Substitutions in a helical minibinder against Fusobacterium MinC

Target, the probable septum site-determining protein MinC: MKDVVTLKVKRDRLKIYLDPEADFFQIKQNLLDKITEVKNFVGKVKTAVEFAERNISDEEEDELLNLIRENSEMEITYVFSNGETDPKMKAVLNSLKGEGKVKFYKGILRSGSLLEYDGSIIIFGDVNPGGIVKAGDSVIVLGHLNGTVYAGTESGKDAFIGALYMNPIQIKIGEYIARNPNPQMENNKKSKKDSKFEIAYVNGENIFIENYNKDMLEVMLENDS

Starting binder, 89 residues: DEEEEIEEVLIEVVEDAIEEAVEIIEELGSGISRRRIRSILRRAVLFALIEFALEELSEGRDEEVVFEQLEEMSEELEERLDKLERKVR

Here is the predicted structure of the unmutated complex.
């Protein structure tokens, strides 16, 4: 029999992938076979179900749910929409209402200027010497950071500072401070196209500055203690 | 039109980042604090916005267009979180 149904057990749901091109009768037959195989390992469980990949009607969904109910001891507690977040996680996400608040600013922060926001700030432009940025969370400068940044005034050490050209007078993340006693002398890359985006973050009790890469989130999580 | 395509990509990038963050939270298991969950979600979204901005600018996209799309996303992110909240019921 052609394999048109795949079951994957997630921590919060049974995810059922349905071949979008297969005949629905084949879907039902293969689902029945898969459920029969699984019942010997699962027994009585309460689980949520999600159907994925295939657009199915409410009637088709009911048919598949009835197949599961009639041919297993599983108790279906909830049916997720495709890609829907677990209700428990959704409740947590809702308690974080306002999370991801980001202020976008376009311009150059010159000497004597202060930009302040209680969330994260992304700057399309430069922060010149004497310019000051204060953010409750993270600060990202898509340009030259030559001034002063106070990040994490609300989130503490979890915040980070990013820049296309990282040459600040001083940065502070939560309670941790790094000052540049000498202007940097080694960086000869002045073009935006040739710049590497750098991230400053807290690890232990010190601020580190490294080139950005996709794994930075995981690295920062692993070093959080 | 091109602005609508960019908006759709940005929405998809943010949604993908949220899904990946939820998977990380699930792998950390029960007992993770609300503060830790908040930190993971905020960082995942922020990294997604940074990656979007860097990718679009490296491809020669006009800075003003990228800026406007990110600004509009801030409003849509709140709406998406509200929609997720309502679907719990």
């Amino acid at each position: 029999m052609k394999d048109v149904v795949t079951l994957k057990v997630k921590r919060d749901r049974l995810k059922i992938y349905l071949d979008p091109e297969a005949d629905f009768f084949q879907i039902k037959q293969n689902l029945l076979d898969k459920i029969t195989e699984v019942k010997n390992f699962v027994g009585k469980v309460k689980t949520a179900v999600e159907f994925a990949e295939r657009n199915i009607s409410d009637e088709e969904e009911d048919e598949l749910l009835n197949l599961i109910r009639e041919n297993s001891e599983m108790e279906i507690t909830y049916v997720f929409s495709n890609g829907e977040t677990d209700p428990k996680m959704k409740a947590v996400l809702n308690s974080l209402k306002g999370e991801g608040k980001v202020k976008f600013y376009k311009g150059i922060l010159r000497s004597g200027s202060l930009l302040e926001y209680d969330g994260s700030i992304i700057i399309f432009g430069d922060v010149n010497p004497g310019g000051i940025v204060k953010a409750g969370d993270s600060v990202i400068v898509l340009g030259h950071l030559n001034g002063t940044v106070y990040a994490g005034t609300e989130s503490g050490k979890d915040a980070f500072i990013g820049a296309l050209y990282m040459n600040p007078i001083q940065i502070k993340i939560g309670e941790y401070i790094a000052r540049n006693p000498n202007p940097q002398m080694e960086n000869n890359k002045k073009s935006k196209k040739d710049s590497k985006f750098e991230i400053a973050y807290v690890n232990g009790e010190n601020i580190f500055i490294e080139n950005y890469n996709k794994d930075m989130l995981e690295v920062m999580l692993e070093n959080d203690s | 039109d091109e602005e609508e395509e960019i908006e759709e990509v940005l929405i998809e990038v943010v949604e993908d980042a949220i899904e990946e963050a939820v998977e990380i939270i699930e792998e950390l298991g029960s007992g993770i604090s609300r503060r830790r969950i908040r930190s993971i979600l905020r960082r995942a979204v922020l990294f997604a916005l940074i990656e979007f901005a860097l990718e679009e600018l490296s491809e020669g996209r006009d800075e003003e267009v990228v800026f406007e799309q990110l600004e509009e996303m801030s409003e849509e992110l709140e709406e998406r979180l509200d929609k997720l909240e309502r679907k719990v019921r």

Binder helix 2 lies across a hydrophobic MinC surface that includes Phe160, Phe197, Tyr212, Leu217 and Met220, with its arginines reaching the target's Glu99, Asp137 and Asp158. Helix 3 covers MinC Phe104 and Phe124. All structures and binding outcomes here are predictions, with no experimental measurements behind them. Each variant is built on and compared with the reference, the best design so far.

1. Arg38Asp reverses a helix 2 charge that pairs with MinC Glu99 while resting on MinC Leu96. The variant is predicted to bind more tightly and becomes the reference. Asp38 only grazes MinC Ser95, but the binder shifts: Glu19 and Glu85 form salt bridges to MinC Lys88 and Lys97, and Leu77 meets MinC Leu96. The benefit probably comes from this repositioning.

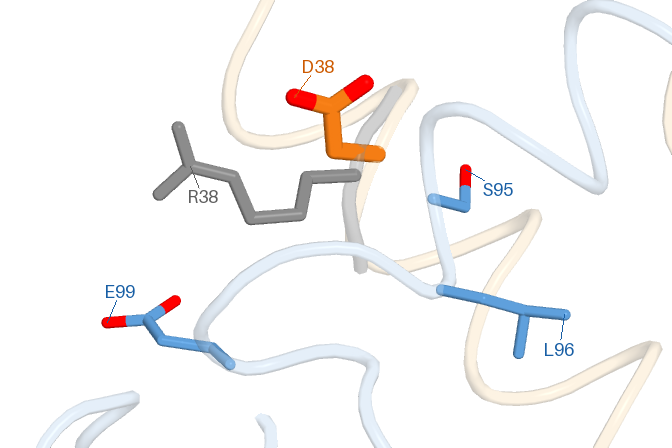
Arg38Asp near MinC Ser95, Leu96 and Glu99, with the old side chain gray, the new one orange and target residues blue. Here and below, any dashes link polar atoms that lie close in one sampled model; a bond that most other predictions lack is treated as absent in the text.

2. Glu64Asp shortens a helix 3 acid that lies against MinC Lys106 in a salt bridge. Predicted binding is essentially unchanged, and the reference stays. Aspartate keeps the bridge, so either length seems to serve.

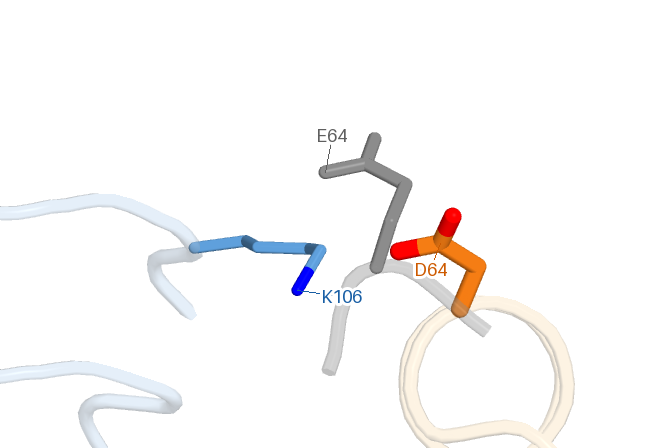
Glu64Asp beside MinC Lys106.

3. Leu28Arg adds a charge at a helix 1 position with no persistent target contact. This variant is predicted to bind more weakly and is dropped. Arg28 merely brushes MinC Glu218, Leu221 and Glu222, while Arg42 loses its bridge to MinC Glu99. Nearby acids apparently do not compensate for replacing the leucine.

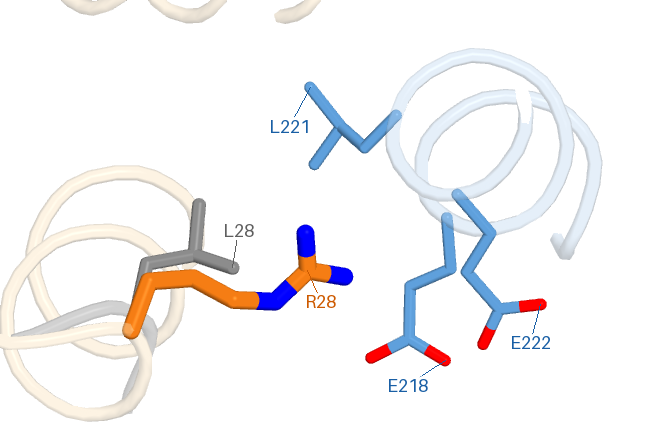
Leu28Arg with MinC Glu218, Leu221 and Glu222.

4. Leu70Ser replaces a helix 3 leucine seated on MinC Phe104 and Phe124. Predicted binding weakens, so leucine stays. Serine reaches only MinC Phe104, and Glu19 loses its salt bridge. A small polar group probably covers these aromatic rings poorly.

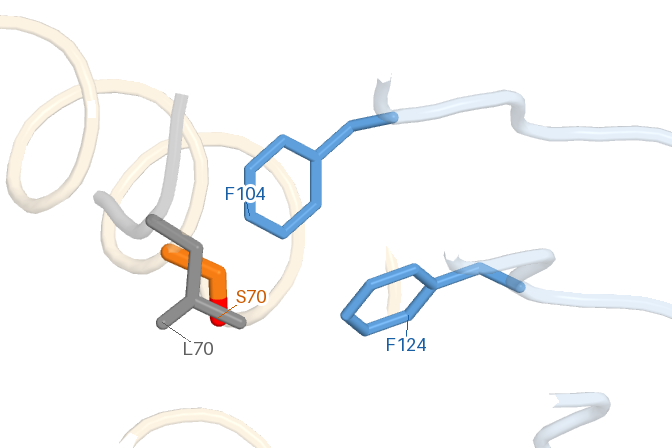
Leu70Ser with MinC Phe104 and Phe124.

5. Glu51Asp + Glu71Gln + Glu75Val alters three acids: Glu51 touches and hydrogen-bonds to MinC Tyr212, Glu71 grazes MinC Phe104, and Glu75 has no regular partner. The variant is predicted to bind about as tightly as the reference and is not kept. Asp51 preserves the hydrogen bond, Gln71 settles on MinC Phe104, and Val75 stays off the target.

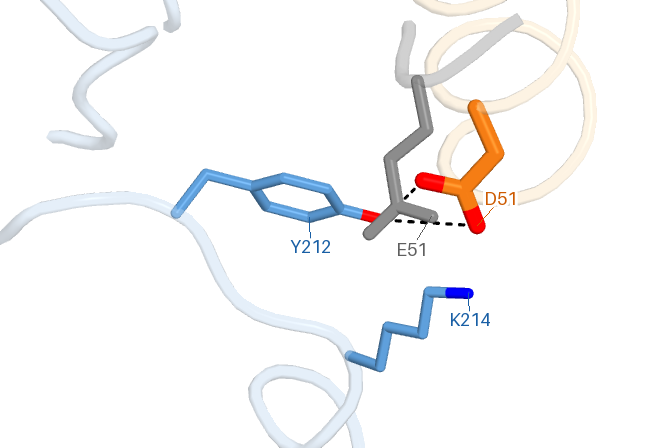
Glu51Asp with MinC Tyr212 and Lys214.

6. Ser39Arg + Arg43Leu + Glu64Asp changes a serine touching MinC Asp158, an arginine bridging MinC Asp158 and Asp224, and the partner of MinC Lys106. The combination is predicted to bind more weakly and is set aside. In a shifted pose, Arg39 takes over the arginine's bridges, Leu43 meets MinC Phe160, Leu217, Met220 and Leu221, and Asp64 keeps its pairing. Since Glu64Asp alone is neutral, moving the helix 2 charge is the likelier cause.

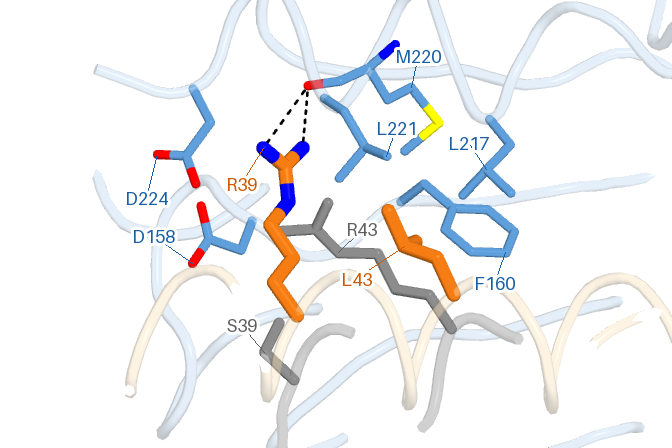
Arg43Leu and Ser39Arg among MinC Asp158, Phe160, Leu217, Met220, Leu221 and Asp224.

7. Glu19Asp + Leu46Tyr + Leu77Phe involves every helix. Glu19 pairs with MinC Lys88, Leu46 sits on MinC Val102, Ser120 and Phe160, and Leu77 on MinC Leu93 and Leu96. Predicted binding is far weaker, and the variant is discarded. It cannot be placed reliably on the target, so its contacts are unknown. Crowding by the aromatic rings is plausible, but no single substitution can be blamed.

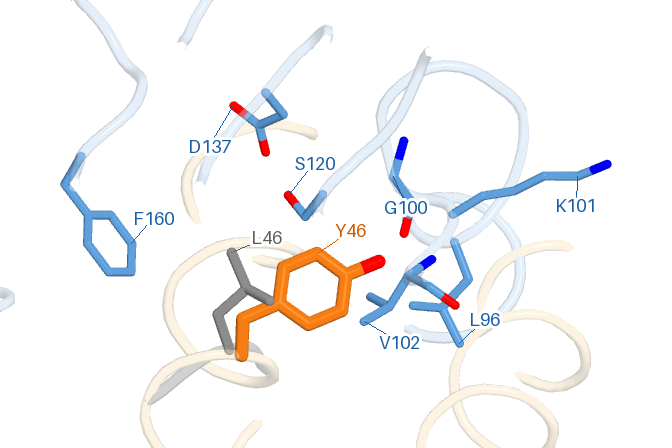
Leu46Tyr, laid onto the earlier pose, with MinC residues including Val102, Ser120 and Phe160.

8. Glu51Asp + Glu71Gln + Ser74His changes the partner of MinC Tyr212, the acid grazing MinC Phe104, and a serine resting on that same phenylalanine. Predicted to bind more tightly, this becomes the reference. Asp51 keeps its hydrogen bond, Gln71 meets MinC Phe104, and His74 spans MinC Val102 and Phe104, although Arg43 loosens its hold on MinC Asp158. Comparison with variant 5 points to histidine's broader coverage, but that variant also carries Glu75Val, so the attribution is tentative.

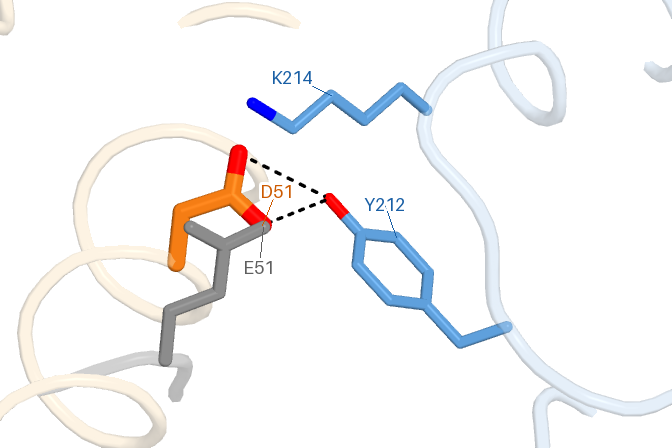
Glu51Asp beside MinC Tyr212 and Lys214.

9. Leu70Ser removes the leucine over MinC Phe104 and Phe124, now with His74 nearby. The variant is predicted to bind more weakly and is dropped. Serine touches both rings this time, suggesting that contact alone cannot replace hydrophobic bulk. Glu19 again loses MinC Lys88.

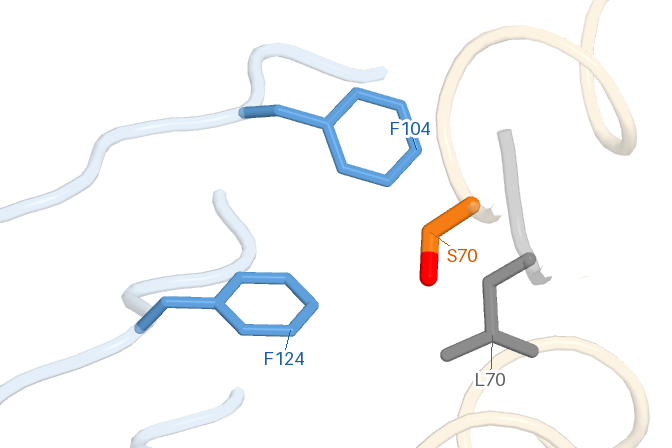
Leu70Ser against MinC Phe104 and Phe124.

10. Ala44Ile enlarges a helix 2 residue that just reaches MinC Leu217. Weaker binding is predicted, and alanine stays. Isoleucine makes the same marginal contact, while the binder moves and Ile18 and Glu19 leave MinC Val92 and Lys88. The added bulk may disturb how the helices sit.

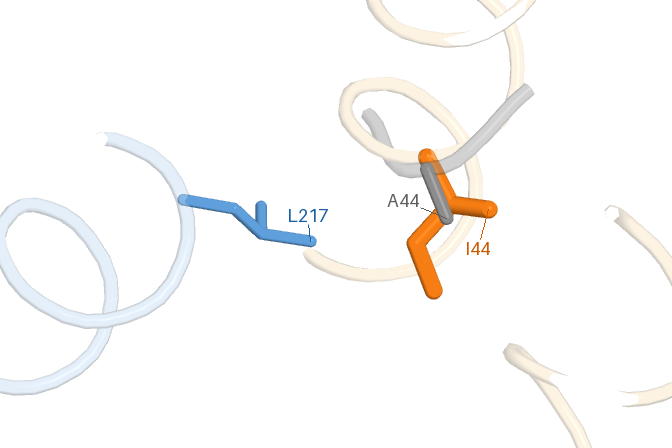
Ala44Ile near MinC Leu217, with the old binder laid onto the new pose.

11. Glu79Arg reverses a helix 3 charge that has no lasting target contact. The variant is predicted to bind more tightly and becomes the reference. Arg79 also stays off the target, so its own contacts do not explain the gain. Elsewhere, Glu15 and Ile18 meet MinC Val92 and Ala91, and Arg43 regains its hydrogen bond to the MinC Asp158 backbone. An indirect electrostatic effect within this acidic binder is possible.

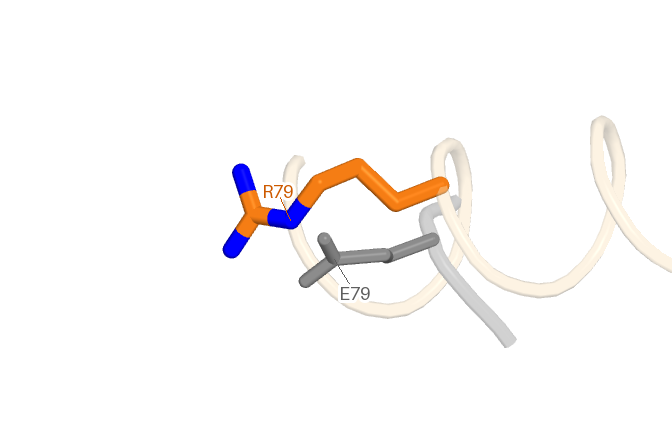
Glu79Arg, with no target residue close enough to draw.

12. Ala44Ile, now alongside Arg79, replaces the alanine skimming MinC Leu217. The result is predicted to bind much more weakly and is discarded. Ile44 does press against that leucine, but the pose changes, and Val14 and Glu15 lose MinC Val92 and Lys88. In both backgrounds, bulk here appears to cost helix 1 contacts.

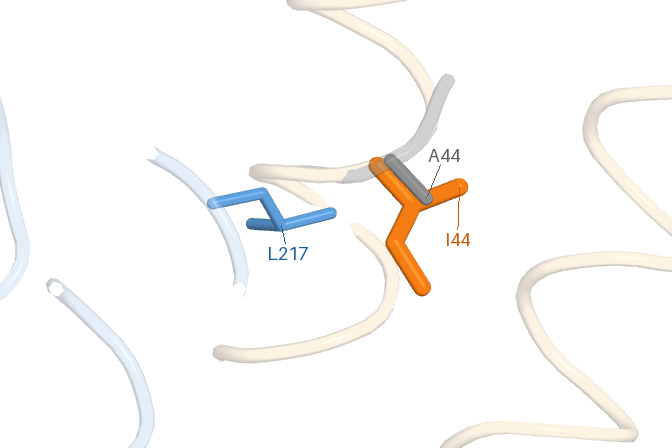
Ala44Ile and MinC Leu217, with the old binder superposed on the new pose.

13. Glu63Thr + Leu70Ser + Glu78Asn alters helix 3. Glu63 bridges MinC Lys106 and touches MinC Phe124, Leu70 covers MinC Phe104 and Phe124, and Glu78 has no stable contact. Predicted binding falls sharply, leaving the reference unchanged. The binder shifts, Thr63 lacks the salt bridge, Ser70 retains only MinC Phe104, and Asn78 brushes MinC Leu96. Losing the charge pair may compound the cost of Leu70Ser.

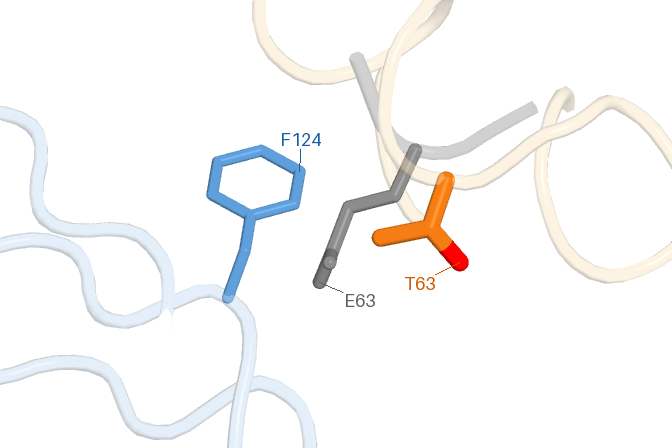
Glu63Thr by MinC Phe124, with the old binder laid onto the new pose.

14. Glu15Asp + Arg42Asp + Leu70Ser changes a glutamate lying on MinC Lys88, Met89 and Val92, an arginine bridging MinC Glu99 and Asp137, and the leucine on the aromatic patch. This variant is predicted to bind more weakly and is not kept. In the altered pose Asp15 disengages, Asp42 sits near MinC Asp137, and Ser70 still touches both rings. Repulsion between the aspartates may contribute, though Leu70Ser could account for the loss alone.

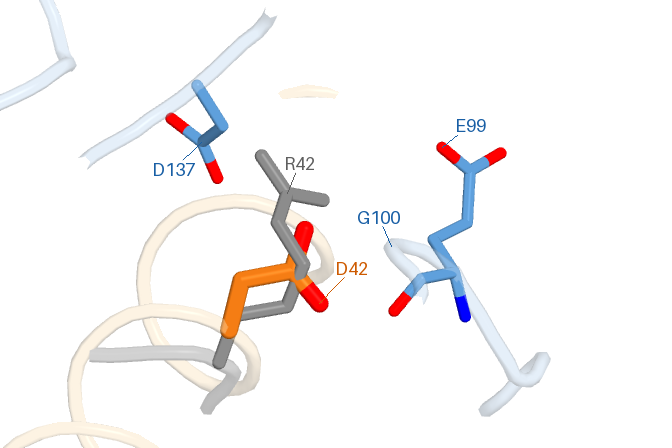
Arg42Asp with MinC Glu99, Gly100 and Asp137, the old binder laid onto the new pose.

15. Arg43Leu replaces the arginine that bridges MinC Asp158 and Asp224, hydrogen-bonds to the former's backbone, and lies along MinC Leu217 and Met220. Binding is predicted to weaken, so arginine stays. Leucine keeps the hydrophobic contacts and adds MinC Phe160, which apparently cannot repay the lost polar interactions.

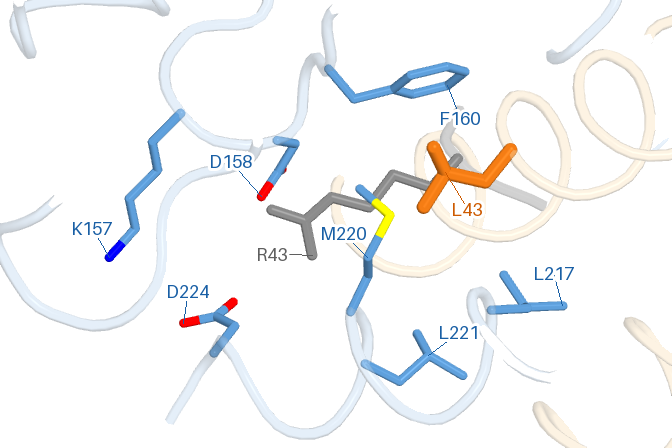
Arg43Leu among MinC residues including Asp158, Phe160, Leu217, Met220 and Asp224.

16. Ser39Arg + Glu64Asp + Leu70Ser changes residues touching MinC Asp158, MinC Lys106 and the aromatic patch, respectively. The variant is predicted to bind far more weakly and is dropped. Arg39 bridges MinC Asp158 and Asp64 keeps its partner, but Ser70 loses MinC Phe124, and helix 1 contacts slip as the binder moves. Leu70Ser probably contributes, while the effect of Ser39Arg is never isolated.

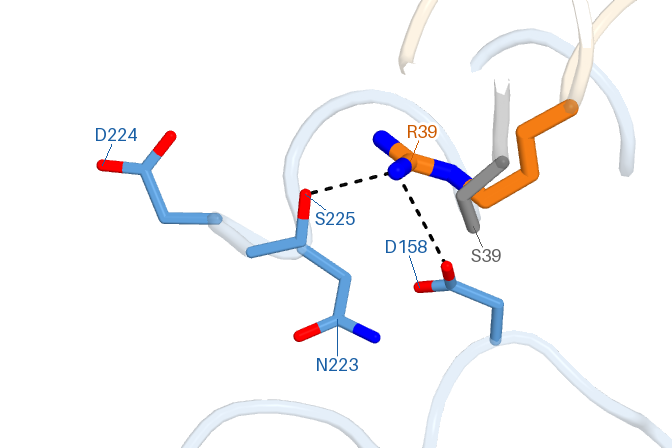
Ser39Arg with MinC Asp158, Asn223, Asp224 and Ser225.

The best design is variant 11, which carries Arg38Asp + Glu51Asp + Glu71Gln + Ser74His + Glu79Arg and is predicted to bind far more tightly than the start.

Final sequence: DEEEEIEEVLIEVVEDAIEEAVEIIEELGSGISRRRIDSILRRAVLFALIDFALEELSEGRDEEVVFEQLQEMHEELERRLDKLERKVR

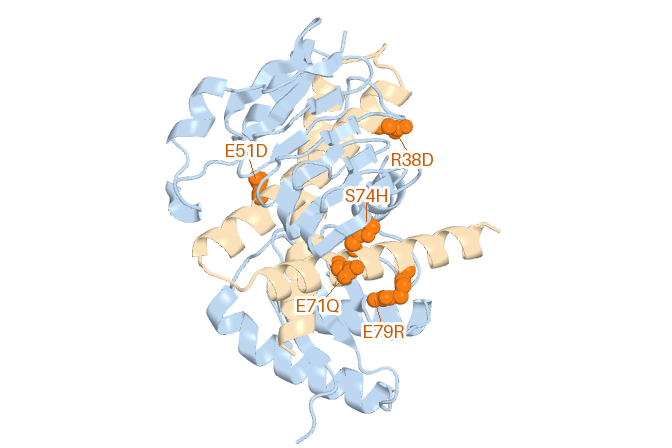
The final complex, with MinC pale blue, the binder pale orange and side chains that differ from the start as orange spheres.

The predictions favor a hydrophobic binder face edged with complementary charges. On helix 2, Leu46, Phe47 and Ile50 cover the surface around MinC Phe160. On helix 3, Phe67 and Leu70 cover MinC Phe104 and Phe124, with His74 probably extending that coverage and Leu77 meeting the target helix around Leu93. Arginines at 42 and 43 suit the target's acidic loops, while acids at 19, 63, 64 and 85 meet its lysines. Either acid appears to serve at 51 and 64, and Asp38 and Arg79 seem to help indirectly.

The predictions disfavor serine at 70, isoleucine at 44, leucine at 43 and arginine at 28. Many variants with weaker predicted binding also lose helix 1 contacts with MinC Lys88 or Val92, so a new local contact is best judged by how the whole binder sits.